# Redesigning a nanobody against an archaeal AbiEii toxin

The surface considered here is a patch of helices and connecting loops on an archaeal AbiEii nucleotidyl transferase, the toxin of a type IV toxin-antitoxin system. It mixes charged side chains with tyrosines, threonines and valines.

Target sequence: MEREELLAEKVRAVLTRNRARDVYDLWFLLKKGTKFDFDLVNEKLKYYTRVFEKEVFMERIKRTGEYWESELKPLVIGRLPRFELVYNDVKAVLKDLI

Starting nanobody: QVQLQESGGGLVQAGGSLRLSCAASGSLSLVENMGWYRQAPGKEREFVAAITSGGRINYADSVKGRFTISRDNAKNTVYLQMNSLKPEDTAVYYCAVVDYYRPDEQYWGQGTQVTVSS

This is the structural model for those sequences.
């Protein structure tokens, strides 16, 4: 539950501020096995007059590719995954969901 | 500058209906999401409903089945059809919009009073 709430908060952050760090954190949580909870996501989005839309979410993620390395290289310890890998991982998780 | 013009509020008996509208104008590039909130005296503003440009909708549990949100994208106008009104629905209703290119900014109307008498 705590991880699911953190993931939901990262979904909200991606939609409302569009930072590469939020996409990286989202991806990391997914790699650790955290599951989307779309009821919780939509609860957090009510404060921003939003409803989760997969297509909008993926488009927001896609925008971060332009500055992926410049924003994240100074922040990430170790190997920074390629943006394309991160994008495709998130896309695959959402493929069979809403 | 962004301007939101709300209308349609008023006094109605319990069981009655009202239709609110809100037109967004001004320095908006592309209105992404539109919604309604309400605030009763002495209470916090609460979410009522939201609708995206793609037509996805969310309602507060307290209004599901009684209220219907819709929008006219060409007019940047959102509507709230309120049926089966209850005294508990009495509040100032606020329109809110989110611009696609400024997702961290939310714009608010001045509010319109809805009063439901028993």
């Amino acid at each position: 539950m705590e991880r699911e709430e953190l993931l939901a908060e990262k979904v909200r952050a991606v939609l409302t501020r569009n930072r590469a760090r939020d996409v990286y954190d989202l991806w990391f949580l997914l790699k650790k096995g955290t599951k989307f909870d779309f009821d919780l996501v939509n609860e957090k989005l009510k404060y921003y007059t939003r409803v989760f839309e997969k297509e909008v979410f993926m488009e927001r993620i896609k925008r971060t590719g332009e500055y992926w390395e410049s924003e994240l290289k100074p922040l990430v310890i170790g190997r920074l995954p390629r943006f394309e890998l991160v994008y495709n991982d998130v896309k695959a998780v959402l493929k069979d969901l809403i | 500058q962004v301007q939101l013009q709300e209308s349609g509020g008023g006094l109605v008996q319990a069981g009655g209906s009202l239709r609110l509208s809100c037109a967004a104008s001004g320095s908006l590039s592309l209105v992404e999401n539109m919604g309604w909130y309400r605030q009763a005296p002495g209470k916090e503003r609460e979410f009522v409903a939201a609708i995206t440009s793609g037509g996805r909708i969310n309602y507060a549990d307290s209004v599901k089945g009684r209220f219907t949100i819709s929008r006219d994208n060409a007019k940047n106008t959102v509507y709230l059809q309120m049926n089966s009104l209850k005294p508990e629905d009495t509040a100032v209703y606020y329109c809110a919009v989110v611009d696609y290119y400024r997702p961290d900014e939310q714009y608010w109307g001045q509010g319109t009073q809805v009063t439901v008498s028993s």

Residues are numbered sequentially along each chain, without an antibody numbering scheme, and every change is made to the binder. All structures and binding effects are computed predictions, with no experimental measurement behind them. Each design is compared with its parent sequence, the best one so far.

Design 1. V98K, in CDR3, is expected to weaken the complex with the target. Neither version can be placed reliably on the toxin, so contacts cannot explain why the long, charged lysine fares worse. The starting sequence remains the parent.

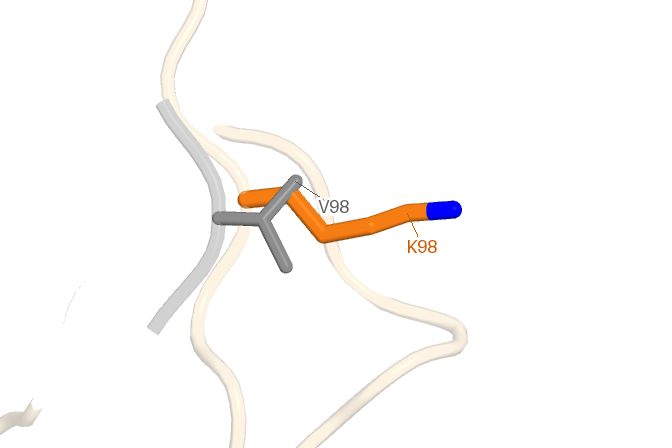
V98K is shown with the old binder laid onto the new pose, the old side chain gray and the new orange; target residues, blue in close-ups, are too distant to appear. These views use one predicted model apiece and draw its polar contacts as dashes; the discussion ignores those that don't recur across predictions.

Design 2. The binder is changed by G54R in CDR2, and a large enhancement of predicted binding follows. A defined complex emerges, with R54 lying against target E53 and E55. A side chain probably offers this acidic patch a contact that glycine cannot, and may also restrain the loop. G54R is carried forward.

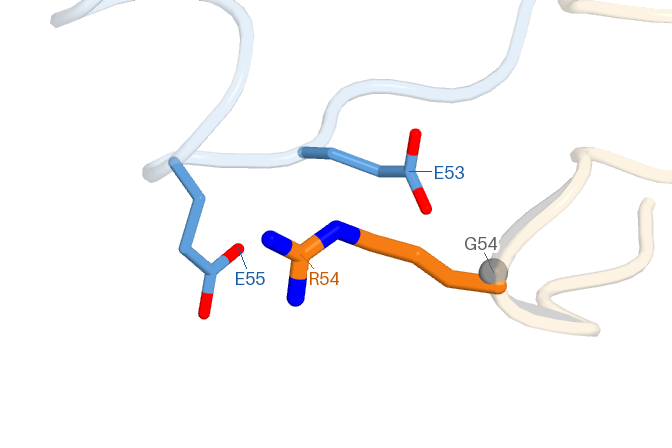
G54R is shown with target E53 and E55.

Design 3. T52S/Y59W, both in CDR2, renders the modelled binder about as sticky toward the target as before. Serine keeps threonine's hydrogen bond to target E53 but, lacking a methyl group, loses contact with target V51. W59 makes a backbone hydrogen bond to target K46, which tyrosine only grazes. Elsewhere, binder Y37 and N58 gain contacts while N33 loses a hydrogen bond. Gains and losses may cancel, and the parent sequence stays.

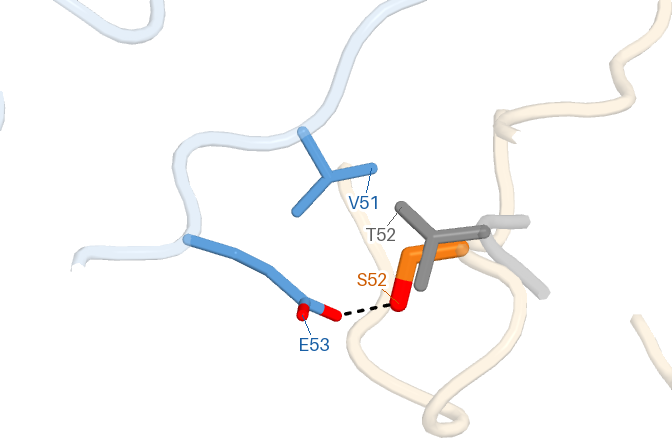
T52S is shown with target V51 and E53.

Design 4. T52Y/R56L is expected to weaken the complex greatly. In the parent, both CDR2 residues rest against target V51 and E53, and T52 hydrogen-bonds to E53. The variant has no dependable binding arrangement. Tyrosine may crowd the site, or leucine may suit the acidic surroundings poorly. Neither is kept.

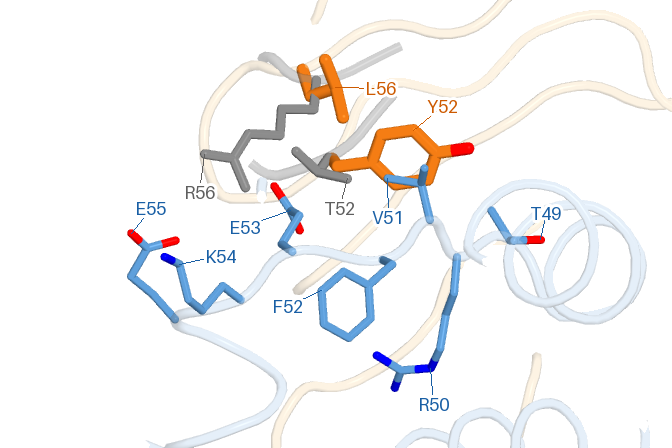
T52Y/R56L is shown with target T49 through E55.

Design 5. The binder is changed by A50S in CDR2, and predicted binding is severely impaired. Alanine sits against target T49, whereas the serine variant cannot be docked with confidence. An added hydroxyl may be costly in a snug space that offers it no partner. A50 stays.

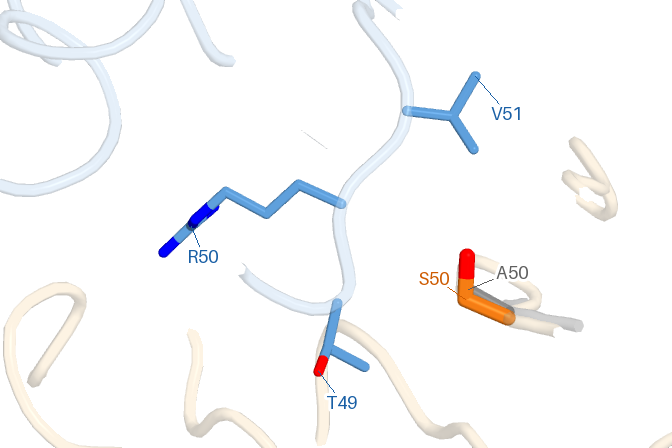
A50S is shown with target T49, R50 and V51.

Design 6. Y101W, in CDR3, makes the binder no more or less sticky in the prediction. The larger ring lies against target R63, which tyrosine only brushes, but the closer contact brings no evident benefit. The parent sequence is retained.

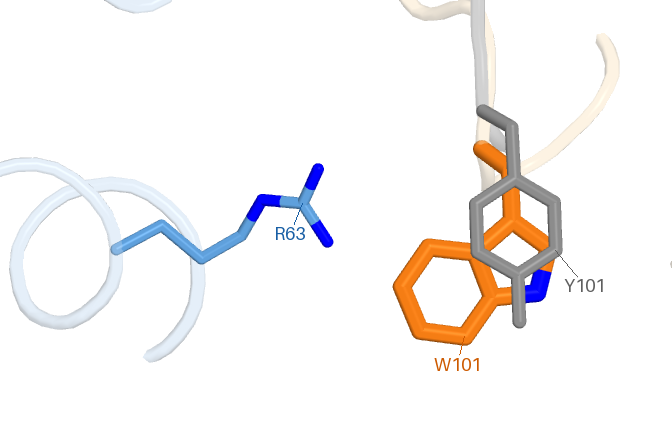
Y101W is shown with target R63.

Design 7. R56K/Q106R is expected to strengthen the complex. In CDR2, lysine preserves the packing against target V51 and E53 and adds a hydrogen bond to the backbone of target F52. In CDR3, R106 repeats glutamine's contacts with the target: hydrogen bonds to T49 and the Y47 backbone, and packing against Y48. The new bond is a plausible contributor, although neither change is tested alone. Both enter the parent sequence.

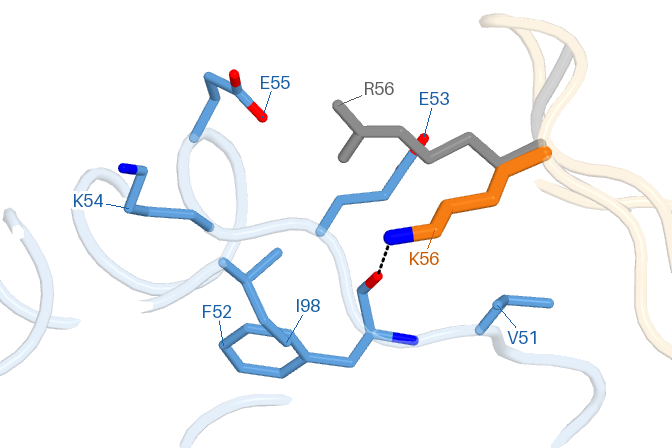
R56K is shown with target residues including V51, F52 and E53.

Design 8. CDR3 is changed by Y100S/D104I/R106Q, and computed binding falls sharply. In the parent, Y100 makes a backbone hydrogen bond to target R60, D104 pairs backbone to backbone with target T16, and R106 holds target Y47 through T49. The variant has no reliable placement. Glutamine at 106 supports a defined complex in earlier designs, so suspicion leans toward the other changes or the combination. All three are discarded.

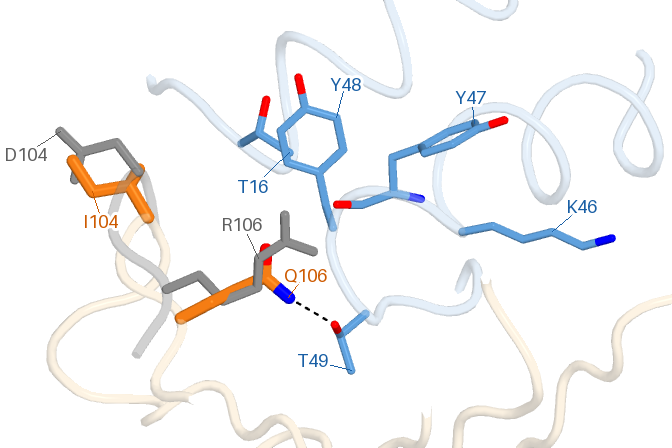
D104I/R106Q is shown with target T16 and K46 through T49.

Design 9. Y101L/P103V, in CDR3, renders the modelled binder less sticky. Leucine loses tyrosine's light contact with target R63. Valine keeps proline's contact with target R60, trades target T16 for R17 and adds a backbone hydrogen bond to target R50. Binder D104 meanwhile loses its backbone bond to T16, suggesting a loop shift that costs more than it gains. The parent sequence stands.

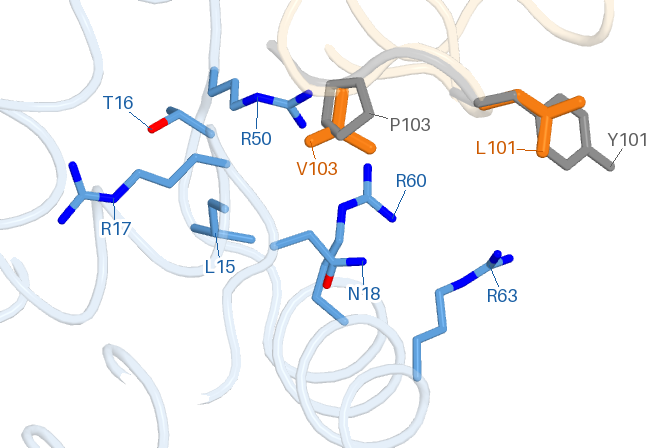
Y101L/P103V is shown with target residues including T16, R17, R50, R60 and R63.

Design 10. V98F is expected to weaken the complex drastically. This CDR3 valine just reaches target Y48, T49 and R50, and with phenylalanine no convincing complex forms. The ring probably needs more room than the site allows, and valine stays.

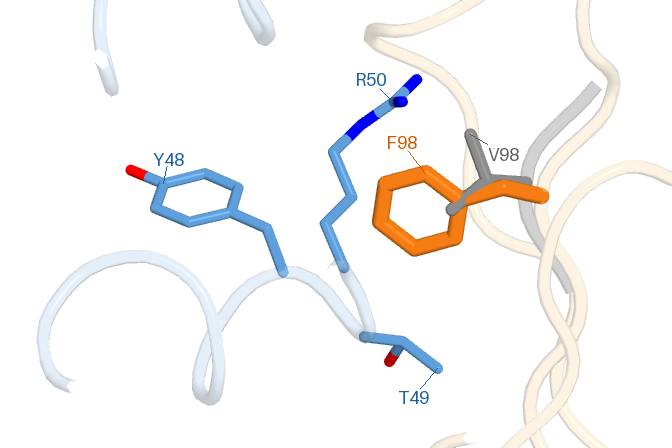
V98F is shown with target Y48, T49 and R50.

Design 11. The binder is changed by N33Y/Y59F, with a large predicted impairment of binding. In the parent, N33 of CDR1 rests against target T49 and hydrogen-bonds to its backbone, while Y59 of CDR2 skims target K46. The variant's position on the target is uncertain. A bulky ring beside T49 could be responsible, though the hydroxyl lost at 59 may also matter. Both changes are dropped.

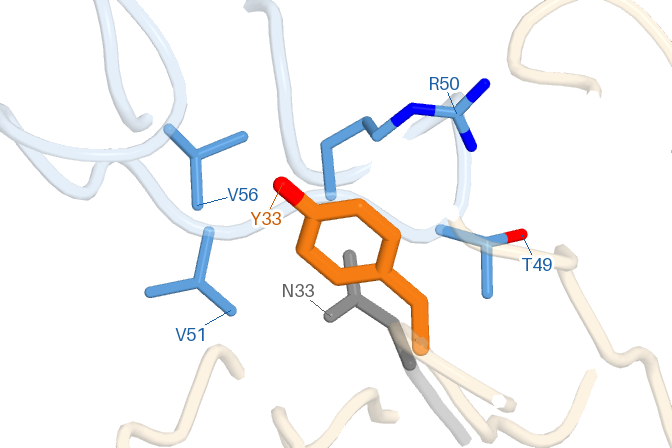
N33Y is shown with target T49, R50, V51 and V56.

Design 12. Y100I, in CDR3, leaves the binder less sticky in the prediction. Tyrosine's backbone hydrogen bond to target R60 disappears, isoleucine finds no lasting contact, and binder E32 loses its salt bridge to R60. The branched side chain may alter the shape of the loop. The change is not kept.

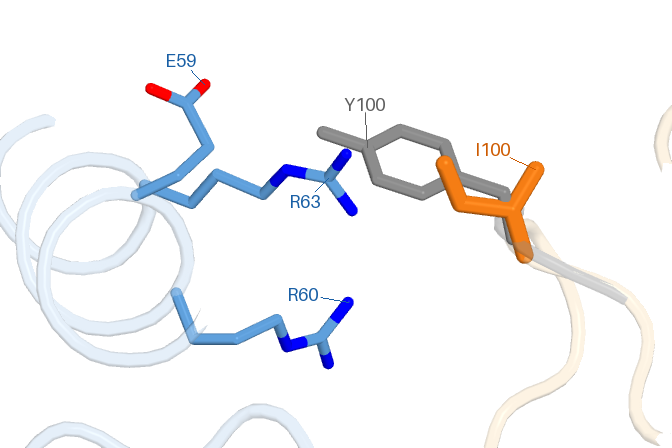
Y100I is shown with target E59, R60 and R63.

Design 13. N33T/Y100D/P103V is expected to strengthen the complex. In CDR1, T33 still touches target T49 but gives up the hydrogen bond. In CDR3, D100 makes its backbone bond to target R50 instead of R60 and meets target V56, despite sitting near the like charge of target E53. V103 contacts target T16 and R17, where proline contacts T16 and R60. Elsewhere, binder N58 gains a bond to the target N42 backbone and contact with target V51, and binder Y59 gains a backbone bond to target K46. Binder E32 loses its salt bridges to R50 and R60, and binder A50 leaves T49. The interface seems to resettle broadly, so no single change earns the credit. All three are carried forward.

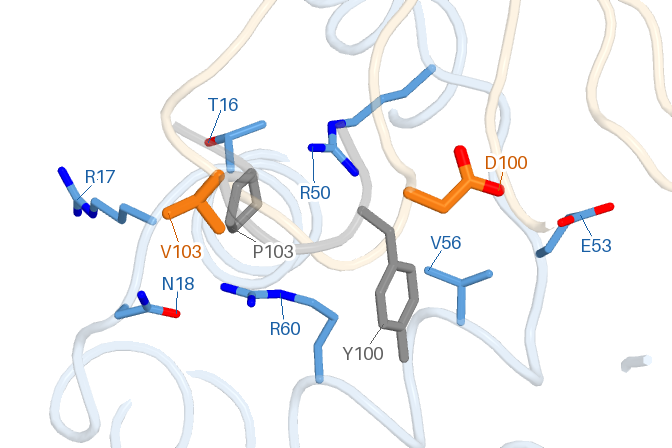
Y100D/P103V is shown with target residues including T16, R17, R50, E53, V56 and R60.

Design 14. The binder is changed by E32N/R102Q, and predicted binding is enhanced. Position 32 in CDR1 has no persistent target contact before or after, and position 102 in CDR3 keeps its backbone hydrogen bond to target R50. Binder T33 gains contact with R50, while binder N58 loses target V51. These small shifts do not clearly explain the benefit of replacing two charges with neutral amides. Both changes join the parent sequence.

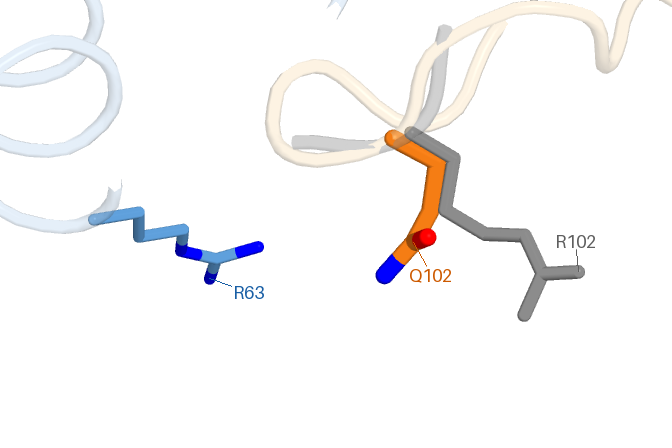
R102Q is shown with target R63.

Design 15. R54Y/Y101I renders the modelled binder much less sticky. In CDR2, tyrosine stays against target E53 but cannot form arginine's salt bridge. In CDR3, isoleucine keeps the contacts with target V56, E59 and R63, while its backbone bond moves from R63 to R60. Binder Q102 loses its bond to target R50, although binder D100 gains a salt bridge there and escapes E53. Such mixed effects do not account for the size of the loss. The parent sequence is retained.

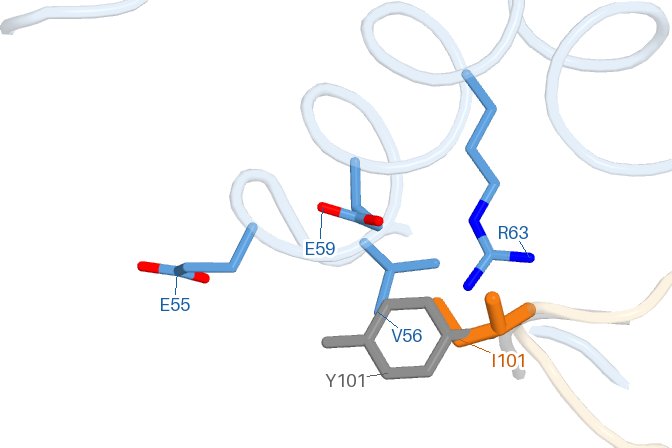
Y101I is shown with target E55, V56, E59 and R63.

Design 16. R54S, in CDR2, is expected to leave the strength of the complex about unchanged. A hydrogen bond to target E53 replaces arginine's packing and salt bridge. This suggests that a polar contact suffices here, without a positive charge. The parent keeps R54.

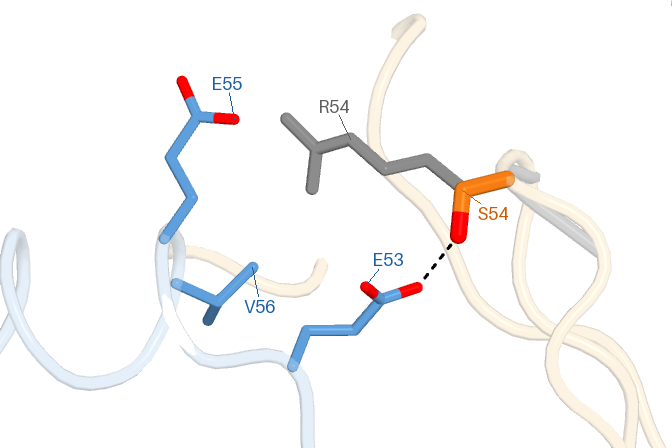
R54S is shown with target E53, E55 and V56.

Design 17. The binder is changed by V98I in CDR3, and computed binding is impaired. Isoleucine meets target T49 and R50 as valine does, but binder T33 loses its contact with R50. Even one extra carbon may disturb the neighbouring packing. Valine is retained.

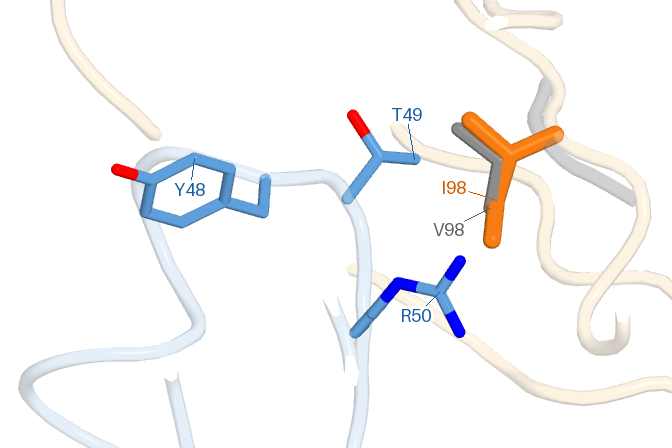
V98I is shown with target Y48, T49 and R50.

The best sequence overall is design 14, which carries E32N/N33T/G54R/R56K/Y100D/R102Q/P103V/Q106R. It has a confidently modelled interface and is predicted to bind far better than the start.

Final nanobody: QVQLQESGGGLVQAGGSLRLSCAASGSLSLVNTMGWYRQAPGKEREFVAAITSRGKINYADSVKGRFTISRDNAKNTVYLQMNSLKPEDTAVYYCAVVDDYQVDERYWGQGTQVTVSS

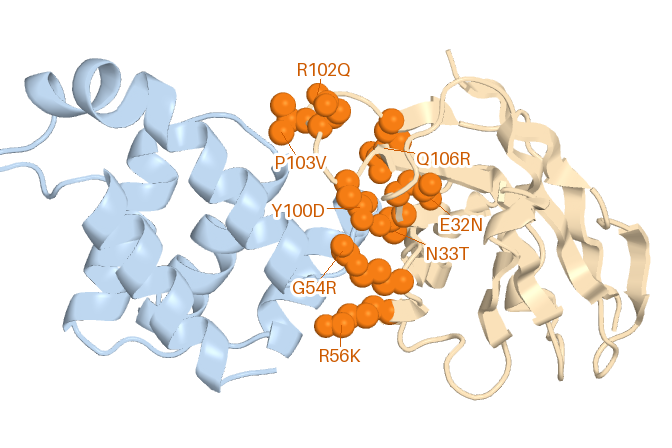
The whole final complex is shown with the target pale blue, the binder pale orange and the side chains that differ from the start as orange spheres.

For this target, the predictions favor a close fit around its loop from T49 to E53. Compact binder residues T33 and V98 meet target T49 and R50, while binder D99, D100 and Q102 hold R50 through backbone hydrogen bonds. Target E53 is best served by polar CDR2 residues: threonine or serine at 52, arginine or serine at 54, and lysine at 56.

Around that centre, binder framework residues Y37 and F47, together with N58, Y59 and R106, engage the target between N42 and T49, largely by hydrogen bonding. An aromatic residue at binder position 101 suits the target helix bearing V56, E59 and R63, and the small, nonpolar V103 covers target T16 and R17.

The predictions disfavor larger residues than valine at binder position 98, serine at 50 and isoleucine at 100. Tyrosine at 33, 52 or 54 also looks risky, although each appears only alongside another change.